# Side-chain requirements for a nanobody against a HicB-like antitoxin

A protein surface that mixes exposed hydrocarbon with charge poses a double problem. A binder must shield the nonpolar side chains from water while leaving nearby charges solvated or suitably paired. The target here, a bacterial protein containing a HicB-like antitoxin domain, presents such a site: a largely helical face of aliphatic, aromatic and charged residues, bordered by strand and loop.

Target sequence: MMDHQYHINVFWSKEDKVWIADVPDLKPCSAHGDTPGEAIAEVQVAIGLWLDFAREHGHPIPEARYRPAIYAA

Starting nanobody (VHH): ELQLVESGGGLVQAGGSLTVSCAASGRTGSPPVMAWSRQAPGKERELVAGITPGGYTLYADTVKGRFTISRDNAKNTLYLQMNSLKPEDTAMYYCAARVRDNSYDGKWFDYWGQGTQVTVSG

In silico complex, binder last:
Amino acid sequence: MMDHQYHINVFWSKEDKVWIADVPDLKPCSAHGDTPGEAIAEVQVAIGLWLDFAREHGHPIPEARYRPAIYAA
Amino acid sequence: ELQLVESGGGLVQAGGSLTVSCAASGRTGSPPVMAWSRQAPGKERELVAGITPGGYTLYADTVKGRFTISRDNAKNTLYLQMNSLKPEDTAMYYCAARVRDNSYDGKWFDYWGQGTQVTVSG
């Protein structure tokens, strides 16, 4: 059984005036919301659907490899 | 308990268009993820398109650019608009739903309709 262990970027989009949640290891997989929390909740649903599609079509499940540089100098 | 009833299937000429619908009834507690799957005789079942409550959509490569999934929350109805139909699109089309909760456990939808036949003659 798969867990949602993928990195999620959440940021404000000035162009669309919404919060965007994006999943770098799953392409394409994103969602939006009026708050950061809503964007995260929606992208978690999108991750589930993405994985269902991958399994149904026999595609490999991507490894959760994305690691932003939190402590970059 | 969710009940799904498909309609709108029929015979259409290659290059033509058709919309199939899925009426959903019953309680779910939260809006479900919904999808269309199809199966032609002698072939594997294929997940064709899916849509989340928030409007995120995915399509199989075999239909991308030709099919559009949508939902009307006021009518509790899921749609699949099929354009540029090919004989290869001939199949029984099934509506499927997964009731969202705090966990995802795999590759299955929990609820399925009985299907509507789409036949593309060419």
């Amino acid at each position: 059984m798969m867990d949602h262990q993928y990195h999620i970027n959440v940021f404000w989009s000035k162009e669309d005036k919404v919060w965007i949640a994006d999943v770098p290891d799953l392409k394409p997989c994103s969602a939006h919301g009026d708050t950061p929390g809503e964007a995260i909740a929606e992208v978690q649903v999108a991750i589930g659907l993405w994985l269902d599609f991958a399994r149904e079509h026999g595609h490999p499940i991507p490894e959760a490899r994305y690691r932003p540089a939190i402590y970059a100098a | 308990e969710l009940q799904l009833v498909e309609s709108g299937g029929g015979l259409v000429q290659a290059g033509g268009s058709l919309t199939v619908s899925c009426a959903a009834s019953g309680r779910t507690g939260s809006p479900p993820v919904m999808a269309w799957s199809r199966q032609a005789p002698g072939k594997e079942r294929e997940l064709v398109a899916g849509i989340t409550p928030g409007g995120y959509t995915l399509y199989a490569d075999t239909v991308k650019g030709r099919f559009t999934i949508s939902r009307d929350n006021a009518k509790n109805t899921l749609y699949l608009q099929m354009n540029s139909l090919k004989p290869e699109d001939t199949a029984m089309y099934y509506c499927a739903a997964r009731v969202r909760d705090n966990s995802y456990d795999g590759k299955w939808f929990d609820y399925w309709g009985q299907g509507t036949q789409v036949t593309v003659s060419g």

All structures and changes in binding described here are predicted, not measured. Residues are numbered sequentially along each chain, without an antibody numbering scheme. Each trial mutates the best design so far, called the parent, and is compared with it.

In the starting model, the binder's CDR2 lays Thr52, Tyr56 and Leu58 around target Leu49, which Val33 of CDR1 also meets. Framework residues Arg45, Leu47 and Ala60 cover target Phe53, Glu56 and His57, while Arg100 and Tyr104 of CDR3 reach target Val45 and His4, respectively.

## Trial 1: Y104A

Predicted binding after Y104A is essentially unchanged. Binder Tyr104 rests against target His4, whereas alanine makes no lasting contact, which suggests that this ring contact contributes little. The parent is kept.

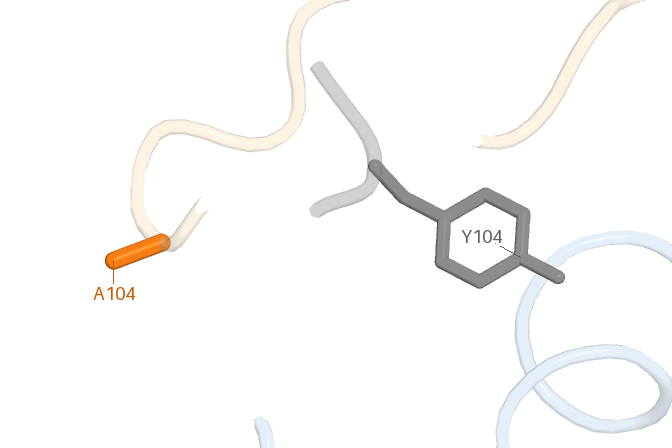
Y104A, with the old binder laid onto the new pose, the old side chain gray and the new one orange; target residues, blue in close-ups, are too distant to be drawn. Throughout, dashed lines are the polar contacts of just the one model drawn; only those that persist from model to model count as bonds in the text.

## Trial 2: G50F + G106N

Carrying G50F + G106N, the binder is predicted to be severely impaired. Binder Gly50 lies just within reach of target Leu49 and Phe53, while Gly106 in CDR3 has no steady partner. The variant cannot be placed reliably. A phenyl ring at position 50 may crowd the helix, although either lost glycine could matter.

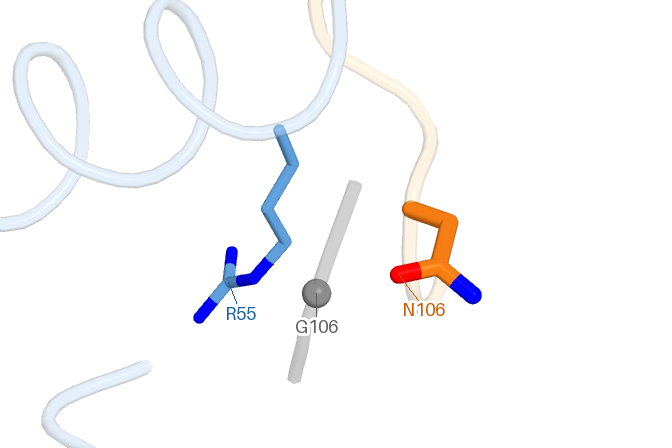
G106N, shown with target Arg55.

## Trial 3: Y56F + Y104F

The binder with Y56F + Y104F is a much weaker predicted hit than the parent. Binder Tyr56 hydrogen-bonds to the backbone of target Pro28 and lies against Cys29, Ala46 and Leu49, while binder Tyr104 meets target His4. Each mutation removes only a hydroxyl, yet no dependable pose results. The contacts do not establish why the loss is so large.

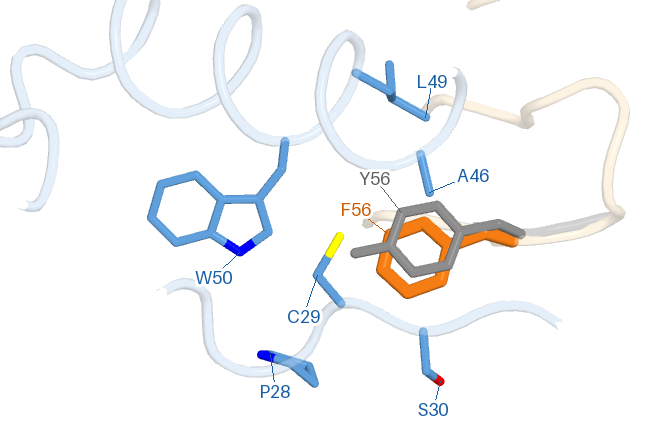
Y56F, laid onto the parent's pose, with target Pro28, Cys29, Ala46 and Leu49.

## Trial 4: Y56L

Computation predicts that Y56L greatly weakens binding. Leucine remains hydrophobic but lacks both the hydroxyl that bonds to target Pro28 and the flat ring that covers Cys29, Ala46 and Leu49. The new geometry is uncertain, but a shorter, branched side chain plausibly fills this space poorly.

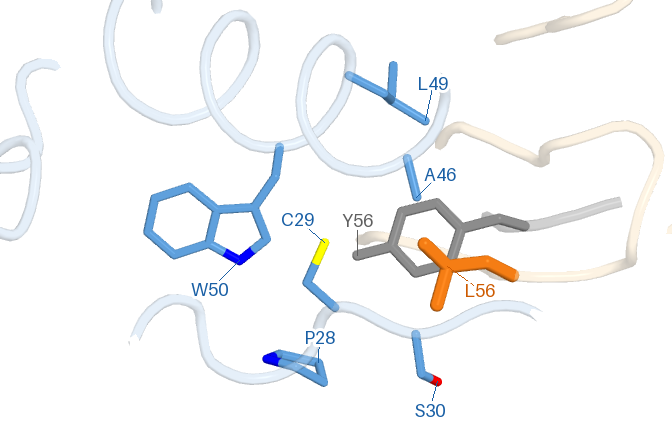
Y56L, shown with target Pro28, Cys29, Ala46 and Leu49.

## Trial 5: T52R + Y104R

In the model, T52R + Y104R seems highly unfavorable to binding. Binder Thr52 sits against target Val45 and Leu49, and binder Tyr104 against target His4; neither arginine can be located with confidence. A long, charged side chain probably suits the nonpolar surroundings of position 52 badly, though its effect is not isolated.

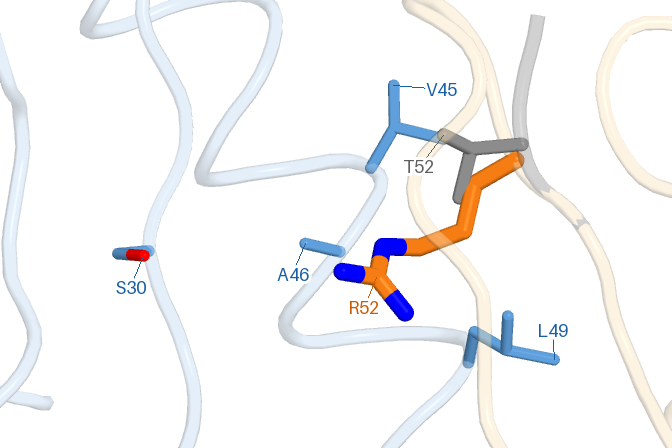
T52R, laid onto the parent's pose, with target Ser30, Val45, Ala46 and Leu49.

## Trial 6: Y56S + Y59V

The Y56S + Y59V variant is expected to bind less strongly. Serine is too short to span the distance from target Pro28 to Leu49 as binder Tyr56 does, while binder Tyr59 only grazes target Phe53. Loss of the ring at 56 is a plausible cause, but the mutations are paired and the resulting pose is unreliable.

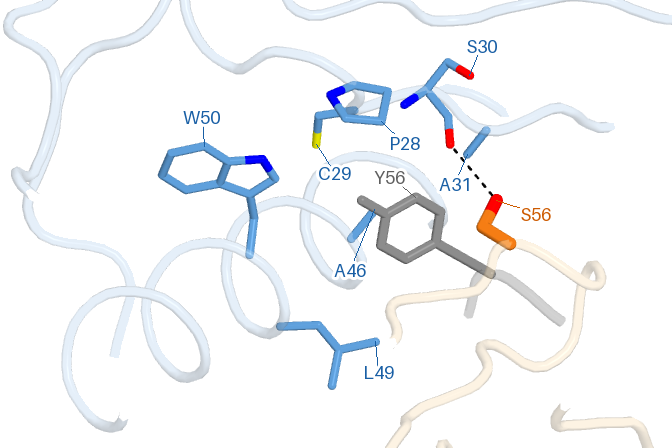
Y56S, shown with target Pro28, Cys29, Ala46 and Leu49.

## Trial 7: L58K + K107Y

Predicted binding after L58K + K107Y is reduced. Binder Leu58 nestles among target Leu49, Trp50 and Phe53, whereas binder Lys107 has no persistent contact. No clear binding mode emerges. Placing lysine's charge in that hydrophobic cluster may be costly, although an effect of K107Y cannot be excluded.

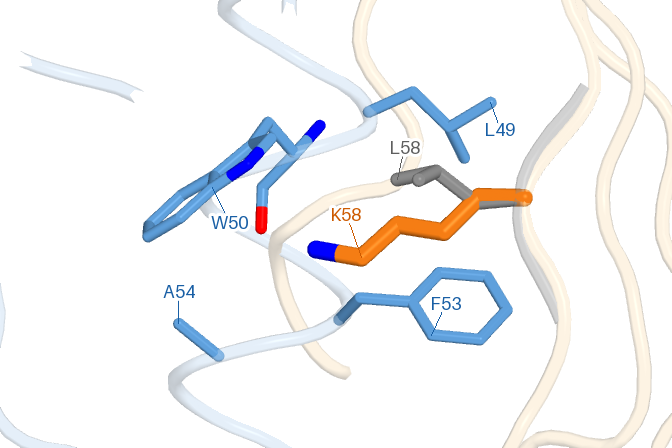
L58K, laid onto the parent's pose, with target Leu49, Trp50, Phe53 and Ala54.

## Trial 8: T52W + Y56M

Carrying T52W + Y56M, the binder is greatly impaired in modelled binding. Both original residues contact target Leu49, and the variant has no well-defined pose. Tryptophan may be too large for the space beside target Val45, and flexible methionine may substitute poorly for a rigid ring.

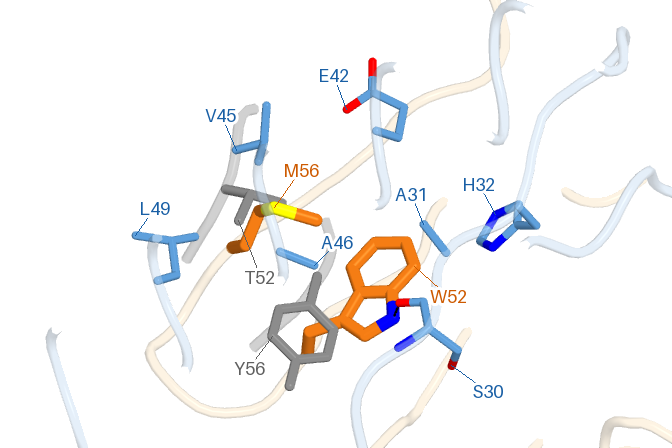
T52W + Y56M, shown with target Ser30, His32, Glu42, Val45, Ala46 and Leu49.

## Trial 9: Y56F + Y59T

The binder with Y56F + Y59T is a stronger predicted hit and becomes the parent. Binder Phe56 exchanges the hydrogen bond to target Pro28 for nonpolar contact with it, and still covers Cys29, Ala46 and Leu49. Binder Thr59, like the tyrosine before it, only brushes target Phe53.

The hydroxyl at 56 thus appears dispensable in this setting. However, Y56F also features in the large loss of trial 3, so the accompanying mutation evidently matters. The contacts do not explain the difference, and the gain belongs to the pair.

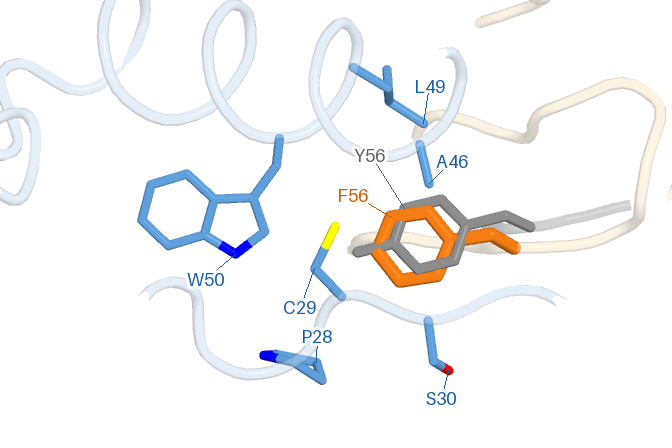
Y56F, shown with target Pro28, Cys29, Ala46 and Leu49.

## Trial 10: W108D

Computation predicts that W108D leaves binding about the same. Trp108 in CDR3 skims target Asp52 and Arg55, and aspartate holds on to neither. Elsewhere, binder Gly54 gains a backbone hydrogen bond to target Glu42. These changes may be minor or may offset each other, and the mutation is not retained.

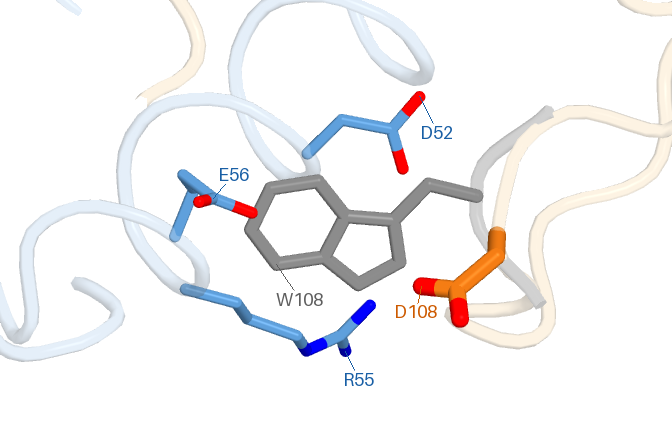
W108D, shown with target Asp52, Arg55 and Glu56.

## Trial 11: T52W + L58W

Placed in the parent, T52W + L58W appears strongly unfavorable to predicted binding. Binder Thr52 fits against target Val45, Ala46 and Leu49, and binder Leu58 against target Leu49, Trp50 and Phe53. With two indoles in their place, no trustworthy complex is obtained, possibly because one or both overfill an already close interface.

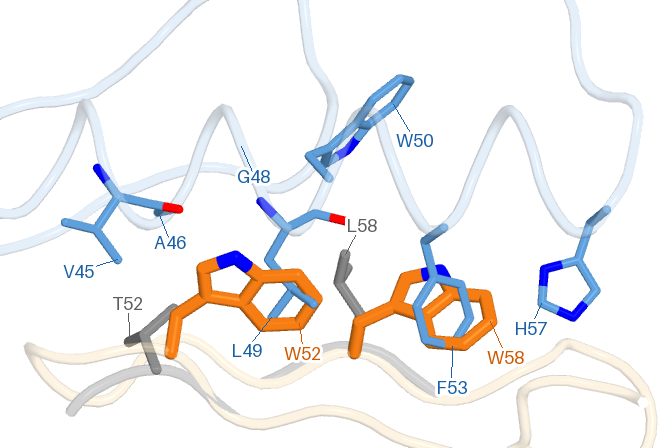
T52W + L58W, laid onto the parent's pose, with target Val45, Ala46, Leu49, Trp50 and Phe53.

## Trial 12: P53R + T57A

The P53R + T57A variant is expected to bind more strongly and becomes the parent. Binder Pro53 has only marginal contact with target Val45, whereas Arg53 lies along target Glu42 and forms a salt bridge with it. Binder position 57 has no steady contact before or after. Charge pairing beside the hydrophobic patch is the likeliest explanation, although either mutation could also alter the shape of CDR2.

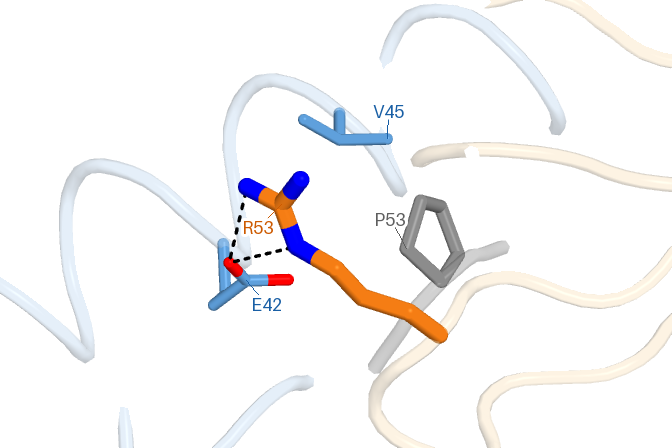
P53R, shown with target Glu42 and Val45.

## Trial 13: Y104L

Predicted binding after Y104L is sharply reduced. In this parent, binder Tyr104 lies against target Ile47, Gly48 and Leu51, a different setting from that of trial 1. The leucine variant cannot be positioned reliably. The loss may reflect how leucine affects CDR3 in this parent, but the contacts do not settle the cause.

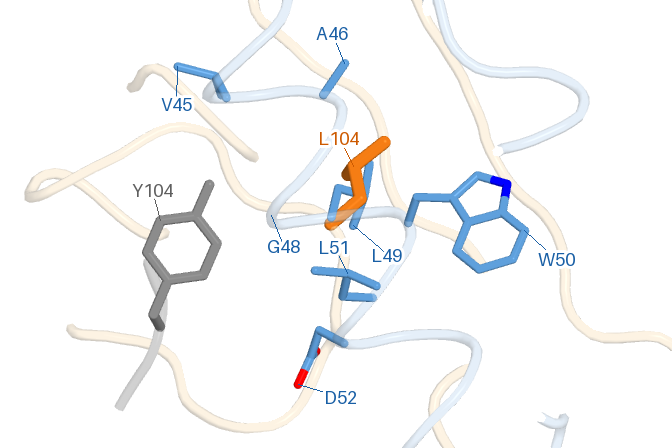
Y104L, laid onto the parent's pose, with target Gly48, Leu49, Leu51 and Asp52.

## Trial 14: Y104P + D105G

Carrying Y104P + D105G, the binder is about unchanged in predicted binding. It gives up the contacts of Tyr104 with the target helix and the faint approach of Asp105 to target Met1, and neither new residue finds a partner. Lost tyrosine contacts alone therefore seem unable to explain trial 13; proline and glycine may let the loop settle differently. The parent is kept.

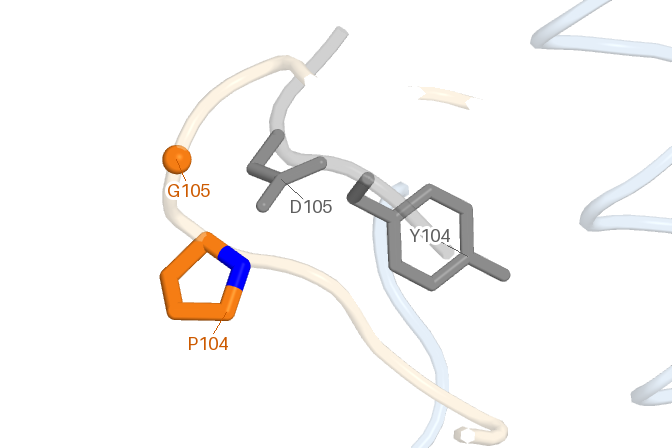
Y104P + D105G, with the old binder laid onto the new pose and no target residue near enough to draw.

## Trial 15: W108S

The binder with W108S is a stronger predicted hit and becomes the parent. Before the mutation, binder Trp108 leans on target Asp52 and hydrogen-bonds to it. Serine makes no lasting contact, and binder Val33 also loosens its hold on target Leu49.

The gain belongs to this single mutation, yet these lost contacts do not explain it. Removing a bulky ring might let CDR3 sit more comfortably, but aspartate brings no gain in an earlier parent, so size alone is unlikely to be the answer.

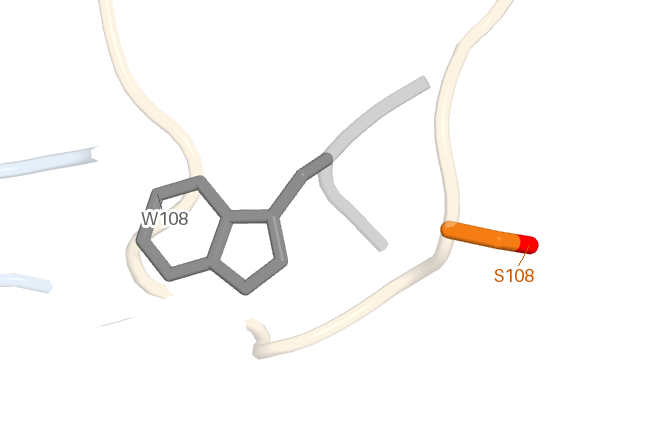
W108S, with the old binder laid onto the new pose and no target residue near enough to draw.

## Trial 16: I51L + T52D

Computation predicts that I51L + T52D greatly weakens binding. Binder Ile51 has only glancing contact with target Leu49, while Thr52 lies directly on target Val45, Ala46 and Leu49. The variant's pose is unresolved. Stripping water from a carboxylate against this nonpolar surface would be costly, which makes T52D the more likely cause, though it is not tested alone.

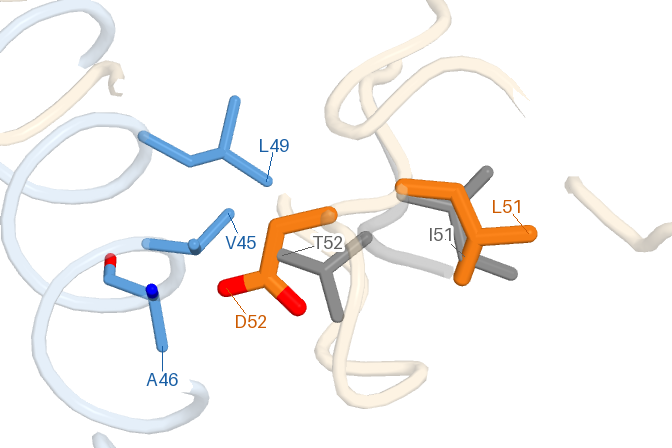
I51L + T52D, laid onto the parent's pose, with target Val45, Ala46 and Leu49.

## Trial 17: G54H + F56I

In the model, G54H + F56I seems very unfavorable to binding. Binder Gly54 only skirts target His32 and Glu42, whereas His54 rests on Glu42 and hydrogen-bonds to it. At binder position 56, however, firm contact with target Pro28, Cys29, Ala46 and Leu49 gives way to slight contact with Ser30, Ala31, Ala46 and Leu49.

Binder Thr52 also loses its packing against target Ala46, as does binder Arg53 against target Glu42. The new hydrogen bond apparently cannot compensate for a looser fit across CDR2.

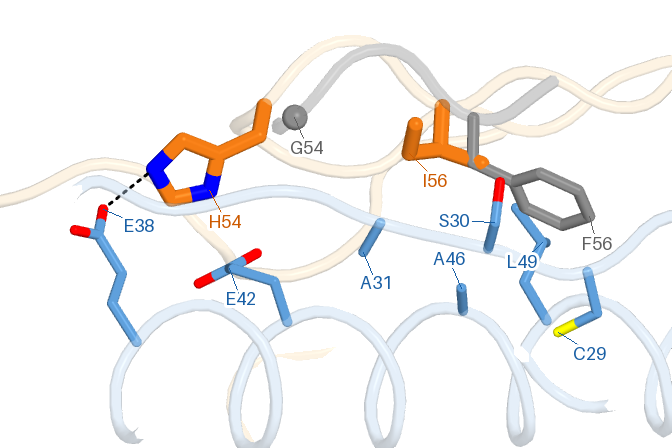
G54H + F56I, shown with target Cys29, Ser30, Ala31, Glu42, Ala46 and Leu49.

## Trial 18: G50M + F56G

The G50M + F56G variant is expected to bind far less strongly. It removes the ring that covers target Pro28, Cys29, Ala46 and Leu49, and adds bulk where binder Gly50 approaches target Leu49 and Phe53. No convincing pose remains. A cavity at 56, crowding at 50 or both could be responsible.

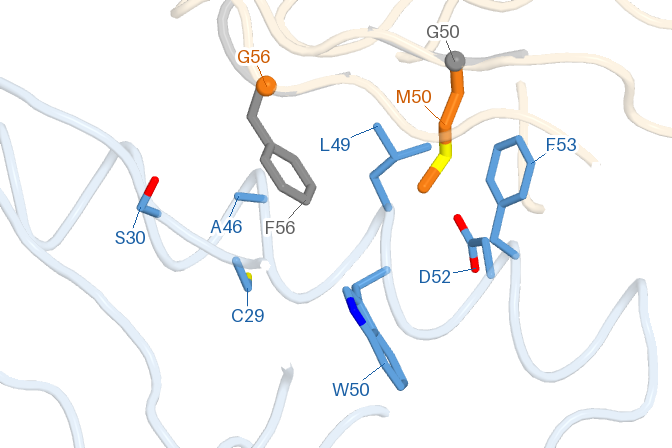
G50M + F56G, laid onto the parent's pose, with target Cys29, Ala46, Leu49 and Phe53.

## Trial 19: P32L + V33I

Predicted binding after P32L + V33I is roughly unchanged. In CDR1, Leu32 meets target Val45 more loosely than proline does, while Ile33 settles against target Val45 and Leu49, which valine hardly reaches. The two shifts may cancel, and the parent is kept.

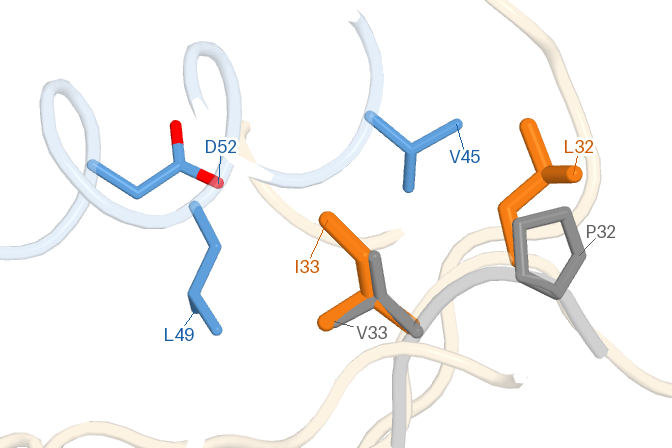
P32L + V33I, shown with target Val45, Leu49 and Asp52.

## Y56F + Y59T + P53R + T57A + W108S

The best design of the series is the variant from trial 15, which also carries the mutations of trials 9 and 12. It is predicted to bind far better than the starting nanobody, and its interface is modelled with moderate confidence.

Final sequence: ELQLVESGGGLVQAGGSLTVSCAASGRTGSPPVMAWSRQAPGKERELVAGITRGGFALTADTVKGRFTISRDNAKNTLYLQMNSLKPEDTAMYYCAARVRDNSYDGKSFDYWGQGTQVTVSG

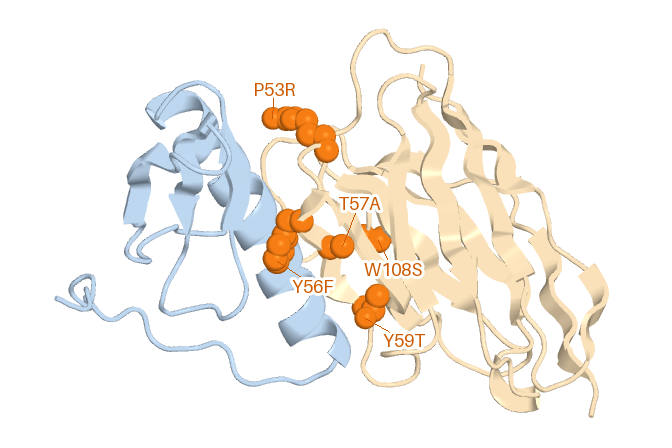
The whole final complex, with the target pale blue, the binder pale orange and the side chains that differ from the start as orange spheres.

## What the target asks of a binder

The predictions favor a closely fitted CDR2 around target Leu49. Compact Thr52 covers target Val45, Ala46 and Leu49, and aliphatic Leu58 meets target Leu49, Trp50 and Phe53. Binder position 56 favors an aromatic ring between the target helix and Pro28 and Cys29, with phenylalanine doing best when accompanied by Thr59. Every variant lacking that ring fares worse, although only Y56L tests the point alone.

Around this center, the favored design pairs the target's acids with arginines: binder Arg53 with target Glu42, and binder Arg98 with target Asp52. Binder Pro32 covers target Val45, and framework Leu47 lies against target Phe53 and Glu56, with a backbone hydrogen bond to His57. The roles of Arg98 and Leu47 rest on the modelled structure alone, since neither is mutated.

In CDR3, the predictions favor serine over tryptophan at 108 despite the contacts lost, and they respond unevenly at 104. They argue against large side chains at binder positions 50 and 52, charge at 52, and charge or extra bulk at 58, though this evidence comes from paired mutations. Overall, they favor a snug, uncharged center with complementary charges at its rim.